The target, a DNA-directed DNA polymerase from Pasteurellaceae or possibly one domain of it: MQLLDLLHPDHKLNYNRVIEVVEQSSIFTPFQWIDALLAGKVNRAKRILSGLQAEDIQPVILLRTLQRELLTILELTKPQQQVCIINALPIQQIKSEFDRLKIWQNRRPLFLTAVQRLTYQKLYEIIQELANIERLAKQEFSNNVWEKLADLSVKICS

The starting binder, a nanobody: EVQLVESGGGLVQAGGFLRLSCELRGSTFRSYVTAWFRQAPGKEREFVAGMYYDPDYEEFVKGRFTISRDNAKSTVYLQMSSLKPEDTAIYFCARSSLYTSGSGSSRFDYWGRGTQVTVSS

Co-folded model of the target and the binder:
Amino acid sequence: MQLLDLLHPDHKLNYNRVIEVVEQSSIFTPFQWIDALLAGKVNRAKRILSGLQAEDIQPVILLRTLQRELLTILELTKPQQQVCIINALPIQQIKSEFDRLKIWQNRRPLFLTAVQRLTYQKLYEIIQELANIERLAKQEFSNNVWEKLADLSVKICS
Amino acid sequence: EVQLVESGGGLVQAGGFLRLSCELRGSTFRSYVTAWFRQAPGKEREFVAGMYYDPDYEEFVKGRFTISRDNAKSTVYLQMSSLKPEDTAIYFCARSSLYTSGSGSSRFDYWGRGTQVTVSS
């Protein structure tokens, strides 16, 4: 059943049914955007971001969610200063770090992929830039905010 | 005002099963994470299972518990089977309005009052 069928005049529309269909649709979510960023899939990340913009998702939700995830990864990268590569650690040490940070088990492979590309220094710079974008979003410069989110997506995926 | 209402707890013998329900009241929502936590007497609250797209489970319940969701009823379920006395706890439903990859309790901003599960030997 498509959304337009729910709006047909012969089909009585109720508020709860419309909300349920929107939640079950193939509409992109902020979590999918973050997954694409962590996987380094720049074209998918930009496509998802464009979809979120078209659905009028509040940019501050994207900013806060991304900040939370990046700060978690920042903590994971601290032992990697210069010579400490997480993939070279014994499996029990890697598991211990994920347990300490309480990372969901099904998210751990994606985080391992991300830290091969996102060093502590790079994450710090990205988090600082994210804070500036949040400031602009709270001042309601929203047309500029989406462009900056797209630029940031390229930086995170590079 | 957002409310999470748990139900389905009770007394059950070891090896038994229960289904917990968590009904969301007073909100429309998009892009949220739902989780079940539990707290045994004298212990800290601990994550049991969480869901947005795919479910995630703590190791001590994997294969025995299943989290699921019925959007039409705004309800999340925890199907518990092969229950053990160590599963005895108050079970809490929780929700985060932000996406999160972590299961720390501070990541969740809405909590139910909990439902008691008691598993006798």

The site is mostly helical, including target F31, T65, R68, E69, N106 and R107, with a loop that carries K102, I103 and W104. The nanobody's CDR2 meets target F31 and the stretch from W104 to N106, while CDR3 reaches R68, E69 and the loop. Binder V33 in CDR1 and F47 in the framework rest against target W104.

Every structure and effect described here is a prediction, and none rests on a binding measurement. Residues are numbered sequentially along each chain, without an antibody scheme. Each candidate changes the working design, meaning the best binder so far.

What does S103E in CDR3 do to the starting design? Predicted affinity falls. Binder S103 hydrogen-bonds to the backbone of target K102 through its own backbone and its hydroxyl. Glutamate keeps the backbone pairing and lies against K102, but loses the side-chain bond. A negative charge beside lysine apparently does not make up for a well-placed donor, so serine stays.

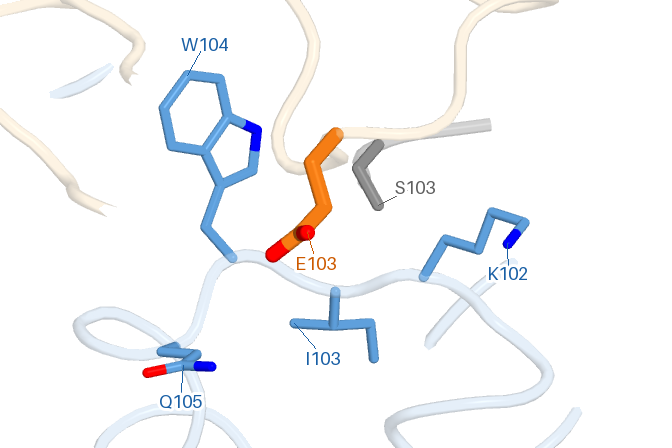
S103E beside target K102 to Q105, with the old side chain gray, the new one orange and target residues blue. Only one of the repeated predictions is pictured each time, with dashes for its possible hydrogen bonds; the description keeps to bonds found in a majority of the models.

How does G102T, one position earlier, fare? It is predicted to boost binding and enters the working design. Threonine preserves the glycine's backbone hydrogen bond to target W104 and adds packing against target K102 and I103. Its short, branched side chain probably fills space that glycine leaves empty.

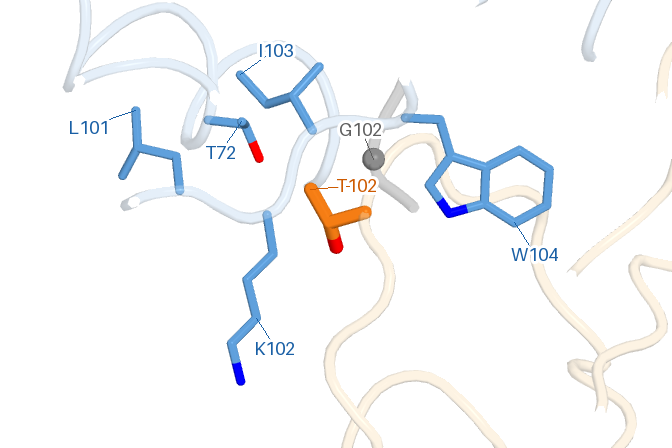
G102T with target T72 and L101 to W104.

With threonine in place, what follows from S103D? Predicted affinity falls sharply, and the model finds no reliable placement for the binder, so there are no new contacts to read. Like glutamate, aspartate cannot replace serine's hydroxyl as a donor to the target K102 backbone, which may account for part of the loss.

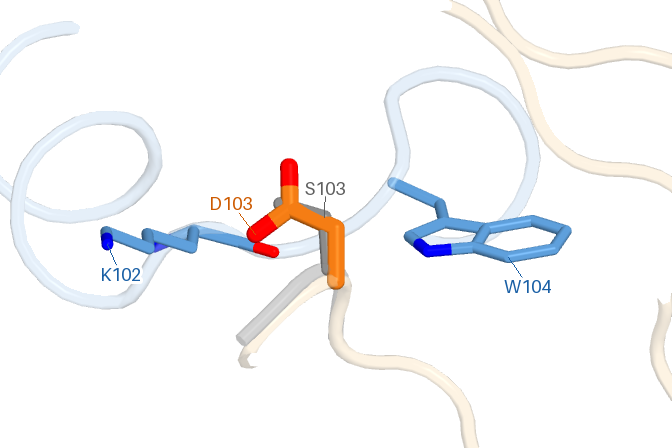
S103D laid onto the earlier design's pose, near target K102 and W104.

What happens when CDR2 receives D56F? The change is predicted to diminish binding. Binder D56 lies along target W104, Q105 and N106, hydrogen-bonding to the backbone of Q105 and N106. Phenylalanine still touches W104 and N106 but cannot accept those bonds, a likely cause of the decline. The binder also shifts: its R107 gains bonds to target R68 and T72, while its P55 and E59 lose theirs to target N106 and Q105.

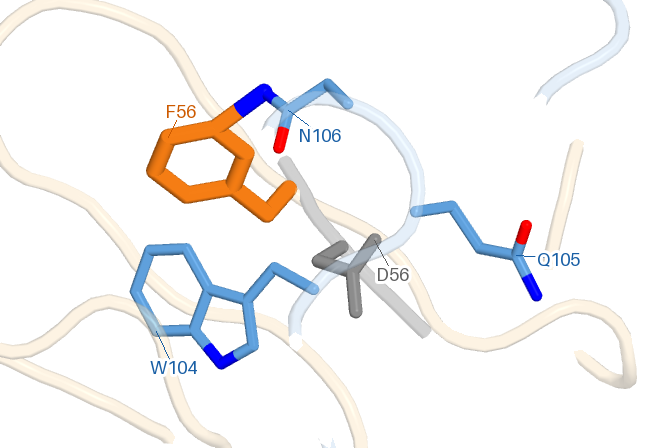
D56F beside target W104, Q105 and N106.

How does P55A/T100V, spanning CDR2 and CDR3, compare? Its predicted affinity is lower. Alanine keeps proline's backbone bond to target N106, and valine, like threonine, only grazes the target around F31 and E69. Binder Y53 gains a hydrogen bond to target D35, while binder S101 loses contact with target F111. These mixed effects neither explain the result nor single out either change.

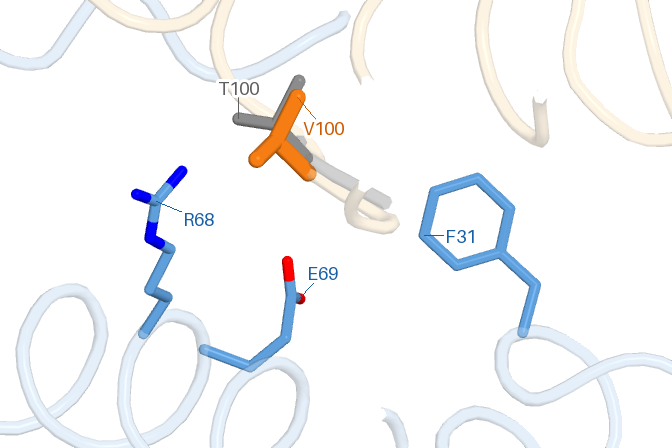
T100V near target F31, R68 and E69.

What is the effect of G50Q in CDR2? Predicted affinity drops steeply, and no convincing complex emerges. Binder G50 sits at the edge of contact with target W104. A glutamine there may crowd the tryptophan, though this is only an inference from the earlier structure.

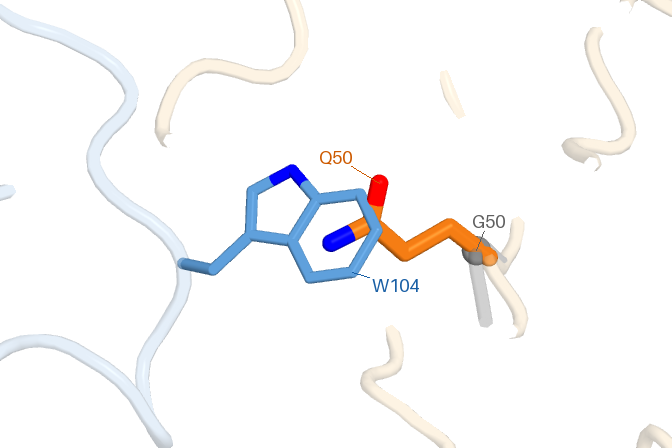
G50Q laid onto the earlier design's pose, with target W104.

And if the candidate carries G50D/T100S? This pair is predicted to diminish binding greatly. Both original residues touch the target only lightly, each brushing W104, and the variant cannot be placed with confidence. A charge beside the tryptophan ring is a plausible cost, but this candidate cannot separate it from the loss of threonine's methyl group.

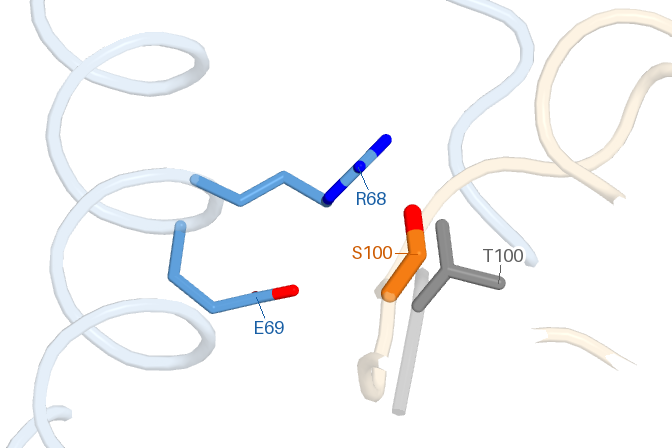
T100S near target R68 and E69.

What does T102Y make of the CDR3 threonine's position? Predicted affinity falls, and threonine is retained. Tyrosine keeps the backbone bond to target W104 and the contact with K102, but gives up I103. Neighboring binder S101 also loses its backbone bond to target E69. Taken together, glycine, threonine and tyrosine suggest that this spot suits a compact side chain able to meet I103.

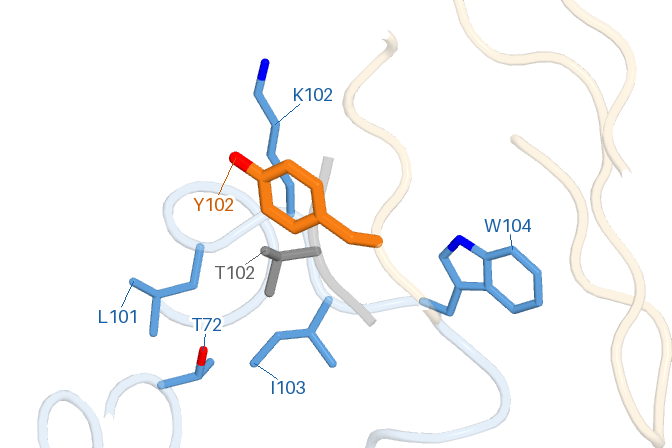
T102Y with target T72 and L101 to W104.

How does the working design respond to G50S? Modelled binding weakens. Serine makes fuller contact with target W104 than glycine does, and binder S103 now touches that ring too. More contact is therefore no guarantee of improvement. Glycine may provide room or a backbone shape that even serine disturbs.

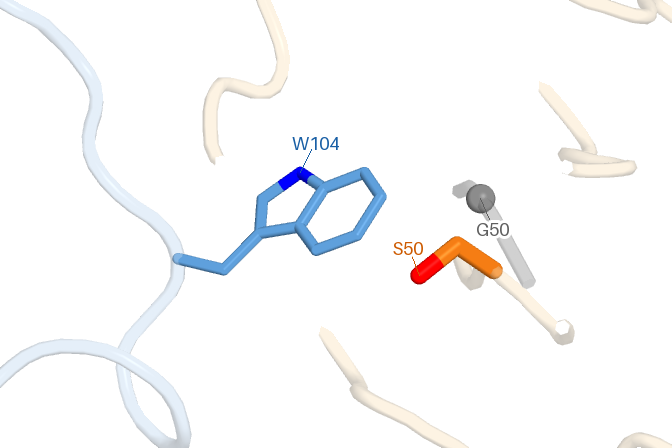
G50S beside target W104.

What comes of reversing a CDR2 charge with D56K? Predicted affinity falls. Lysine retains only the contact with target W104, losing aspartate's packing and hydrogen bonds at Q105 and N106. The binder moves, and its E59 no longer bonds to target Q105, although binder Y32 and S103 gain some packing. As with phenylalanine, the likely problem is the missing acceptor for the target's backbone amides.

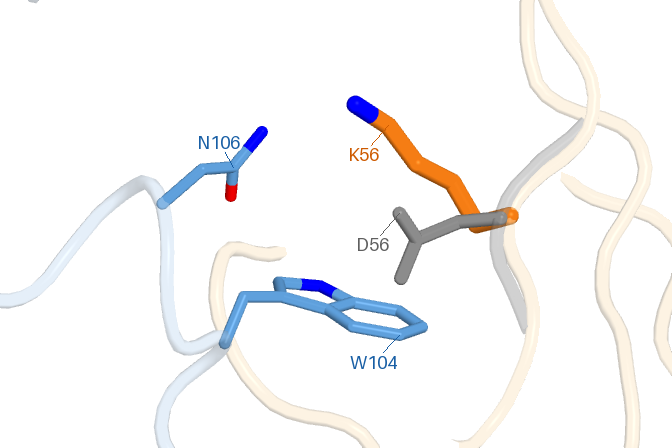
D56K near target W104 and N106, with the old binder laid onto the new pose.

Where does G50R/Y99F leave the design? It is predicted to diminish binding. Arginine presses on target W104. In CDR3, phenylalanine keeps tyrosine's contacts with target F31 and T65, and trades P30 for E69 and R107. Binder D54 gains a bond to target N106, but binder P55 and E59 lose their hydrogen bonds. Disturbance of CDR2 would fit the other position 50 variants, yet neither change is isolated here.

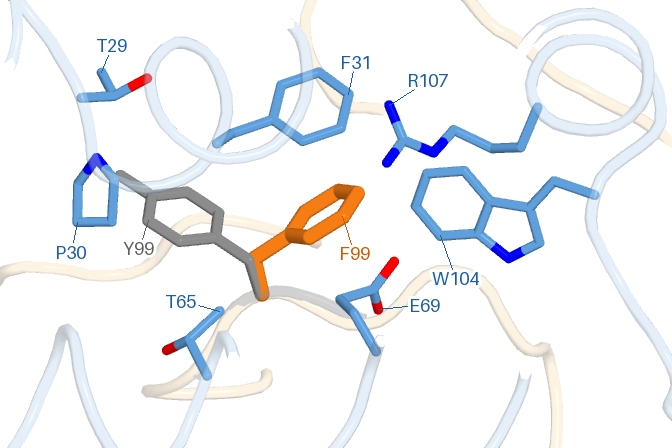
Y99F among target residues including P30, F31, T65, E69 and R107.

What does G104N in CDR3 bring? Predicted affinity rises, and the change joins G102T in the working design. Glycine hardly reaches target K102, whereas asparagine rests against it. A modest polar side chain plausibly suits the lysine's surroundings and extends the binder's contact along this target loop.

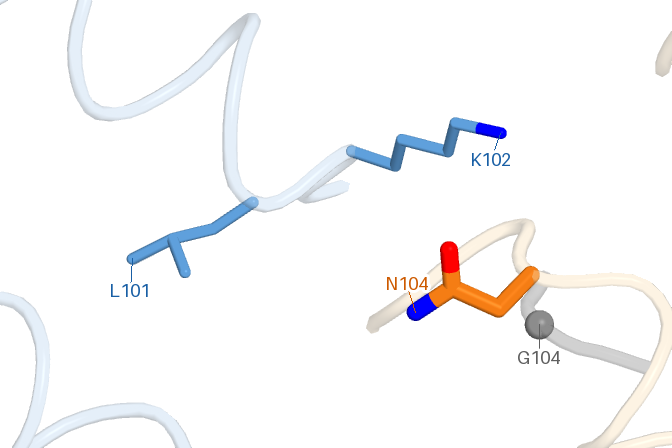
G104N beside target L101 and K102.

How does Y32H in CDR1 turn out? Predicted affinity is essentially unchanged, so tyrosine stays. In the working design it has no consistent partner, and histidine merely brushes target F31. Binder S103 loses its side-chain bond and binder N104 its packing, both at target K102. The contacts do not explain why those losses leave the result level.

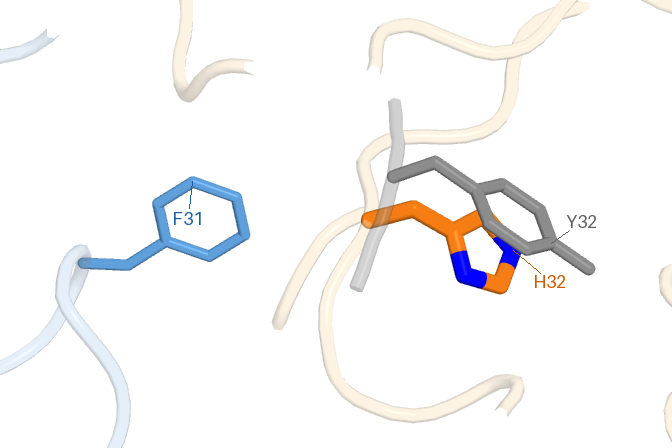
Y32H near target F31.

What about Y53S/D56H, both in CDR2? The pair lowers predicted affinity. Binder Y53 hydrogen-bonds to target T29 and lies against F31 and Q32, and the shorter serine keeps none of this. Histidine touches target W104 and Q105 without aspartate's bonds to the backbone. Binder S101 and S103 lose hydrogen bonds as well. Either change could be responsible, since each removes specific interactions.

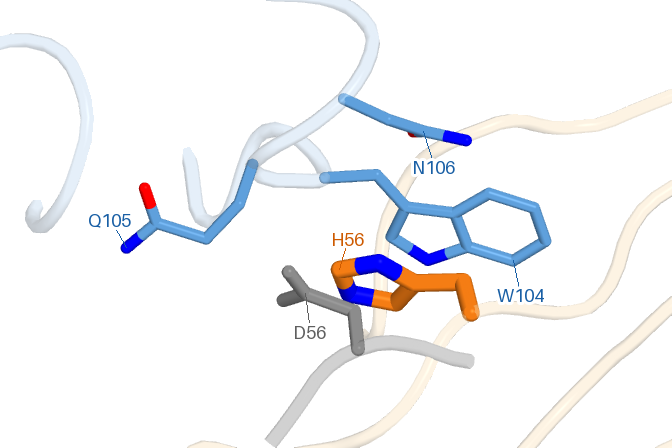
D56H beside target W104, Q105 and N106.

What happens with S101N/T102W in CDR3? Predicted affinity falls a long way, with no dependable bound arrangement. In the working design, binder S101 hydrogen-bonds to target E69, R107 and the W104 backbone and touches F111, while binder T102 meets target I103. Enlarging both may overfill a closely fitted region. That agrees with the tyrosine result at 102, but each change's share is unknown.

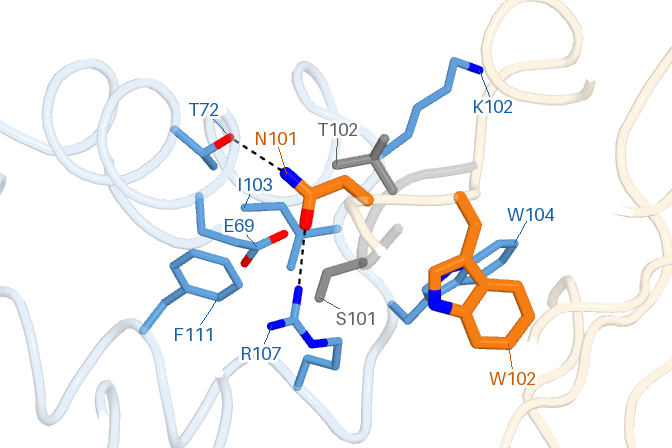
S101N/T102W among target residues including E69, I103, W104, R107 and F111.

How does the CDR2 pair Y52N/E58A perform? It is predicted to boost binding, and both changes are carried forward. Asparagine touches target F31 as tyrosine does, and position 58 has no lasting contact before or after. The new feature is a salt bridge from binder E59 to target K95. Removing the adjacent negative charge might help E59 settle there, but the gain cannot be assigned to either change alone.

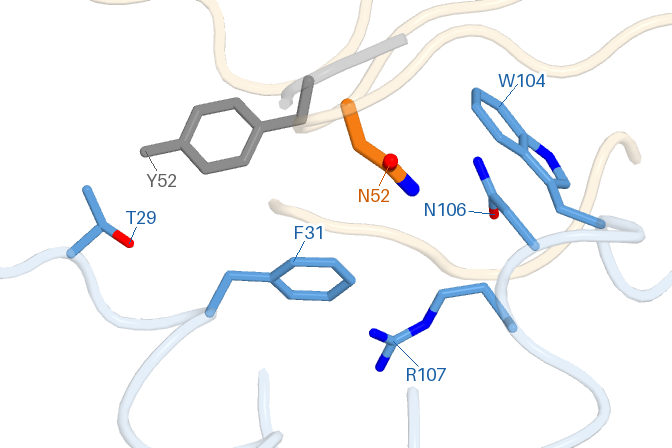
Y52N with target T29, F31, W104, N106 and R107.

What does G50D do as a single change? Predicted affinity falls sharply. Aspartate moves into contact with target W104, as does binder S103, while binder V33 and D56 lose their contacts with that ring. The bridge from binder E59 to target K95 also disappears. A carboxylate here seems to upset the packing around the tryptophan, and it could by itself account for the earlier G50D/T100S result.

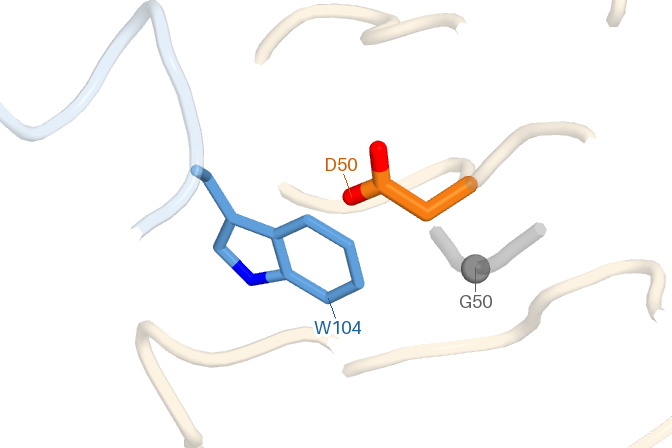
G50D beside target W104.

What results from V33P/D56E, spanning CDR1 and CDR2? The candidate is predicted to diminish binding severely, and its position on the target is uncertain. Both original residues contact target W104. Proline restricts the backbone, while glutamate keeps the charge but may carry it too far to bond with the backbone of target Q105 and N106. Either or both could matter.

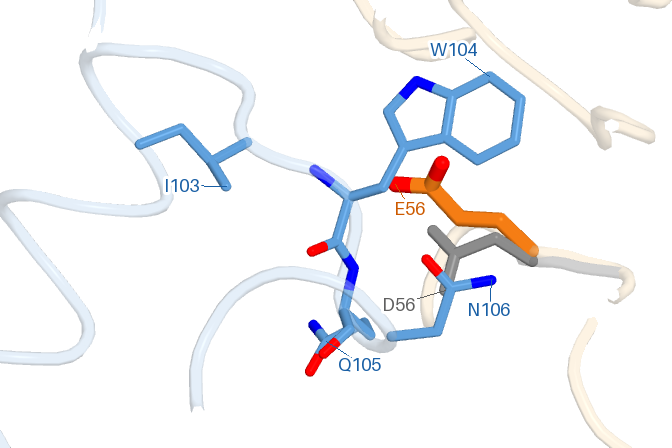
D56E laid onto the earlier design's pose, with target I103 to N106.

The best design overall carries Y52N/E58A/G102T/G104N: EVQLVESGGGLVQAGGFLRLSCELRGSTFRSYVTAWFRQAPGKEREFVAGMNYDPDYAEFVKGRFTISRDNAKSTVYLQMSSLKPEDTAIYFCARSSLYTSTSNSSRFDYWGRGTQVTVSS

Its predicted binding is far better than that of the starting design, although the modelled interface is only moderately confident.

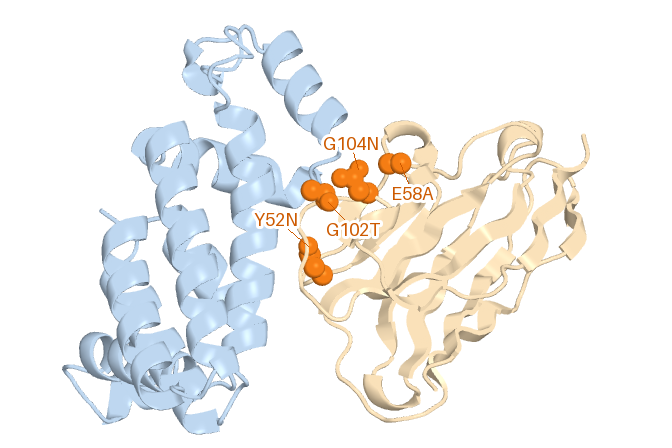
The final complex, with the target pale blue, the binder pale orange and side chains that differ from the start as orange spheres.

The predictions favor a binder that surrounds target W104 and hydrogen-bonds to the backbone on either side of it. Binder V33 and F47 supply nonpolar surfaces for the ring, and position 50 does best as glycine. Every candidate with a side chain there has lower predicted affinity, though size alone does not set the penalty. At binder position 56, the preference is for aspartate, a short acceptor that reaches the backbone of target Q105 and N106.

In CDR3, the models favor a run of small polar residues. Binder S101 bonds to target E69 and R107, T102 fits against target I103, S103 offers a hydroxyl to the target K102 backbone, and N104 rests on that same lysine. Elsewhere, the aromatic binder residues Y53 and Y99 cover target F31, though neither is tested alone. Y52N/E58A is favored as a pair and comes with a salt bridge from binder E59 to target K95.

The predictions argue against acids at binder positions 50 and 103, large aromatic rings at 102, and replacements at 56 that give up hydrogen bonds to the target backbone. Added packing is favored where a compact side chain supplies it and leaves those backbone bonds intact.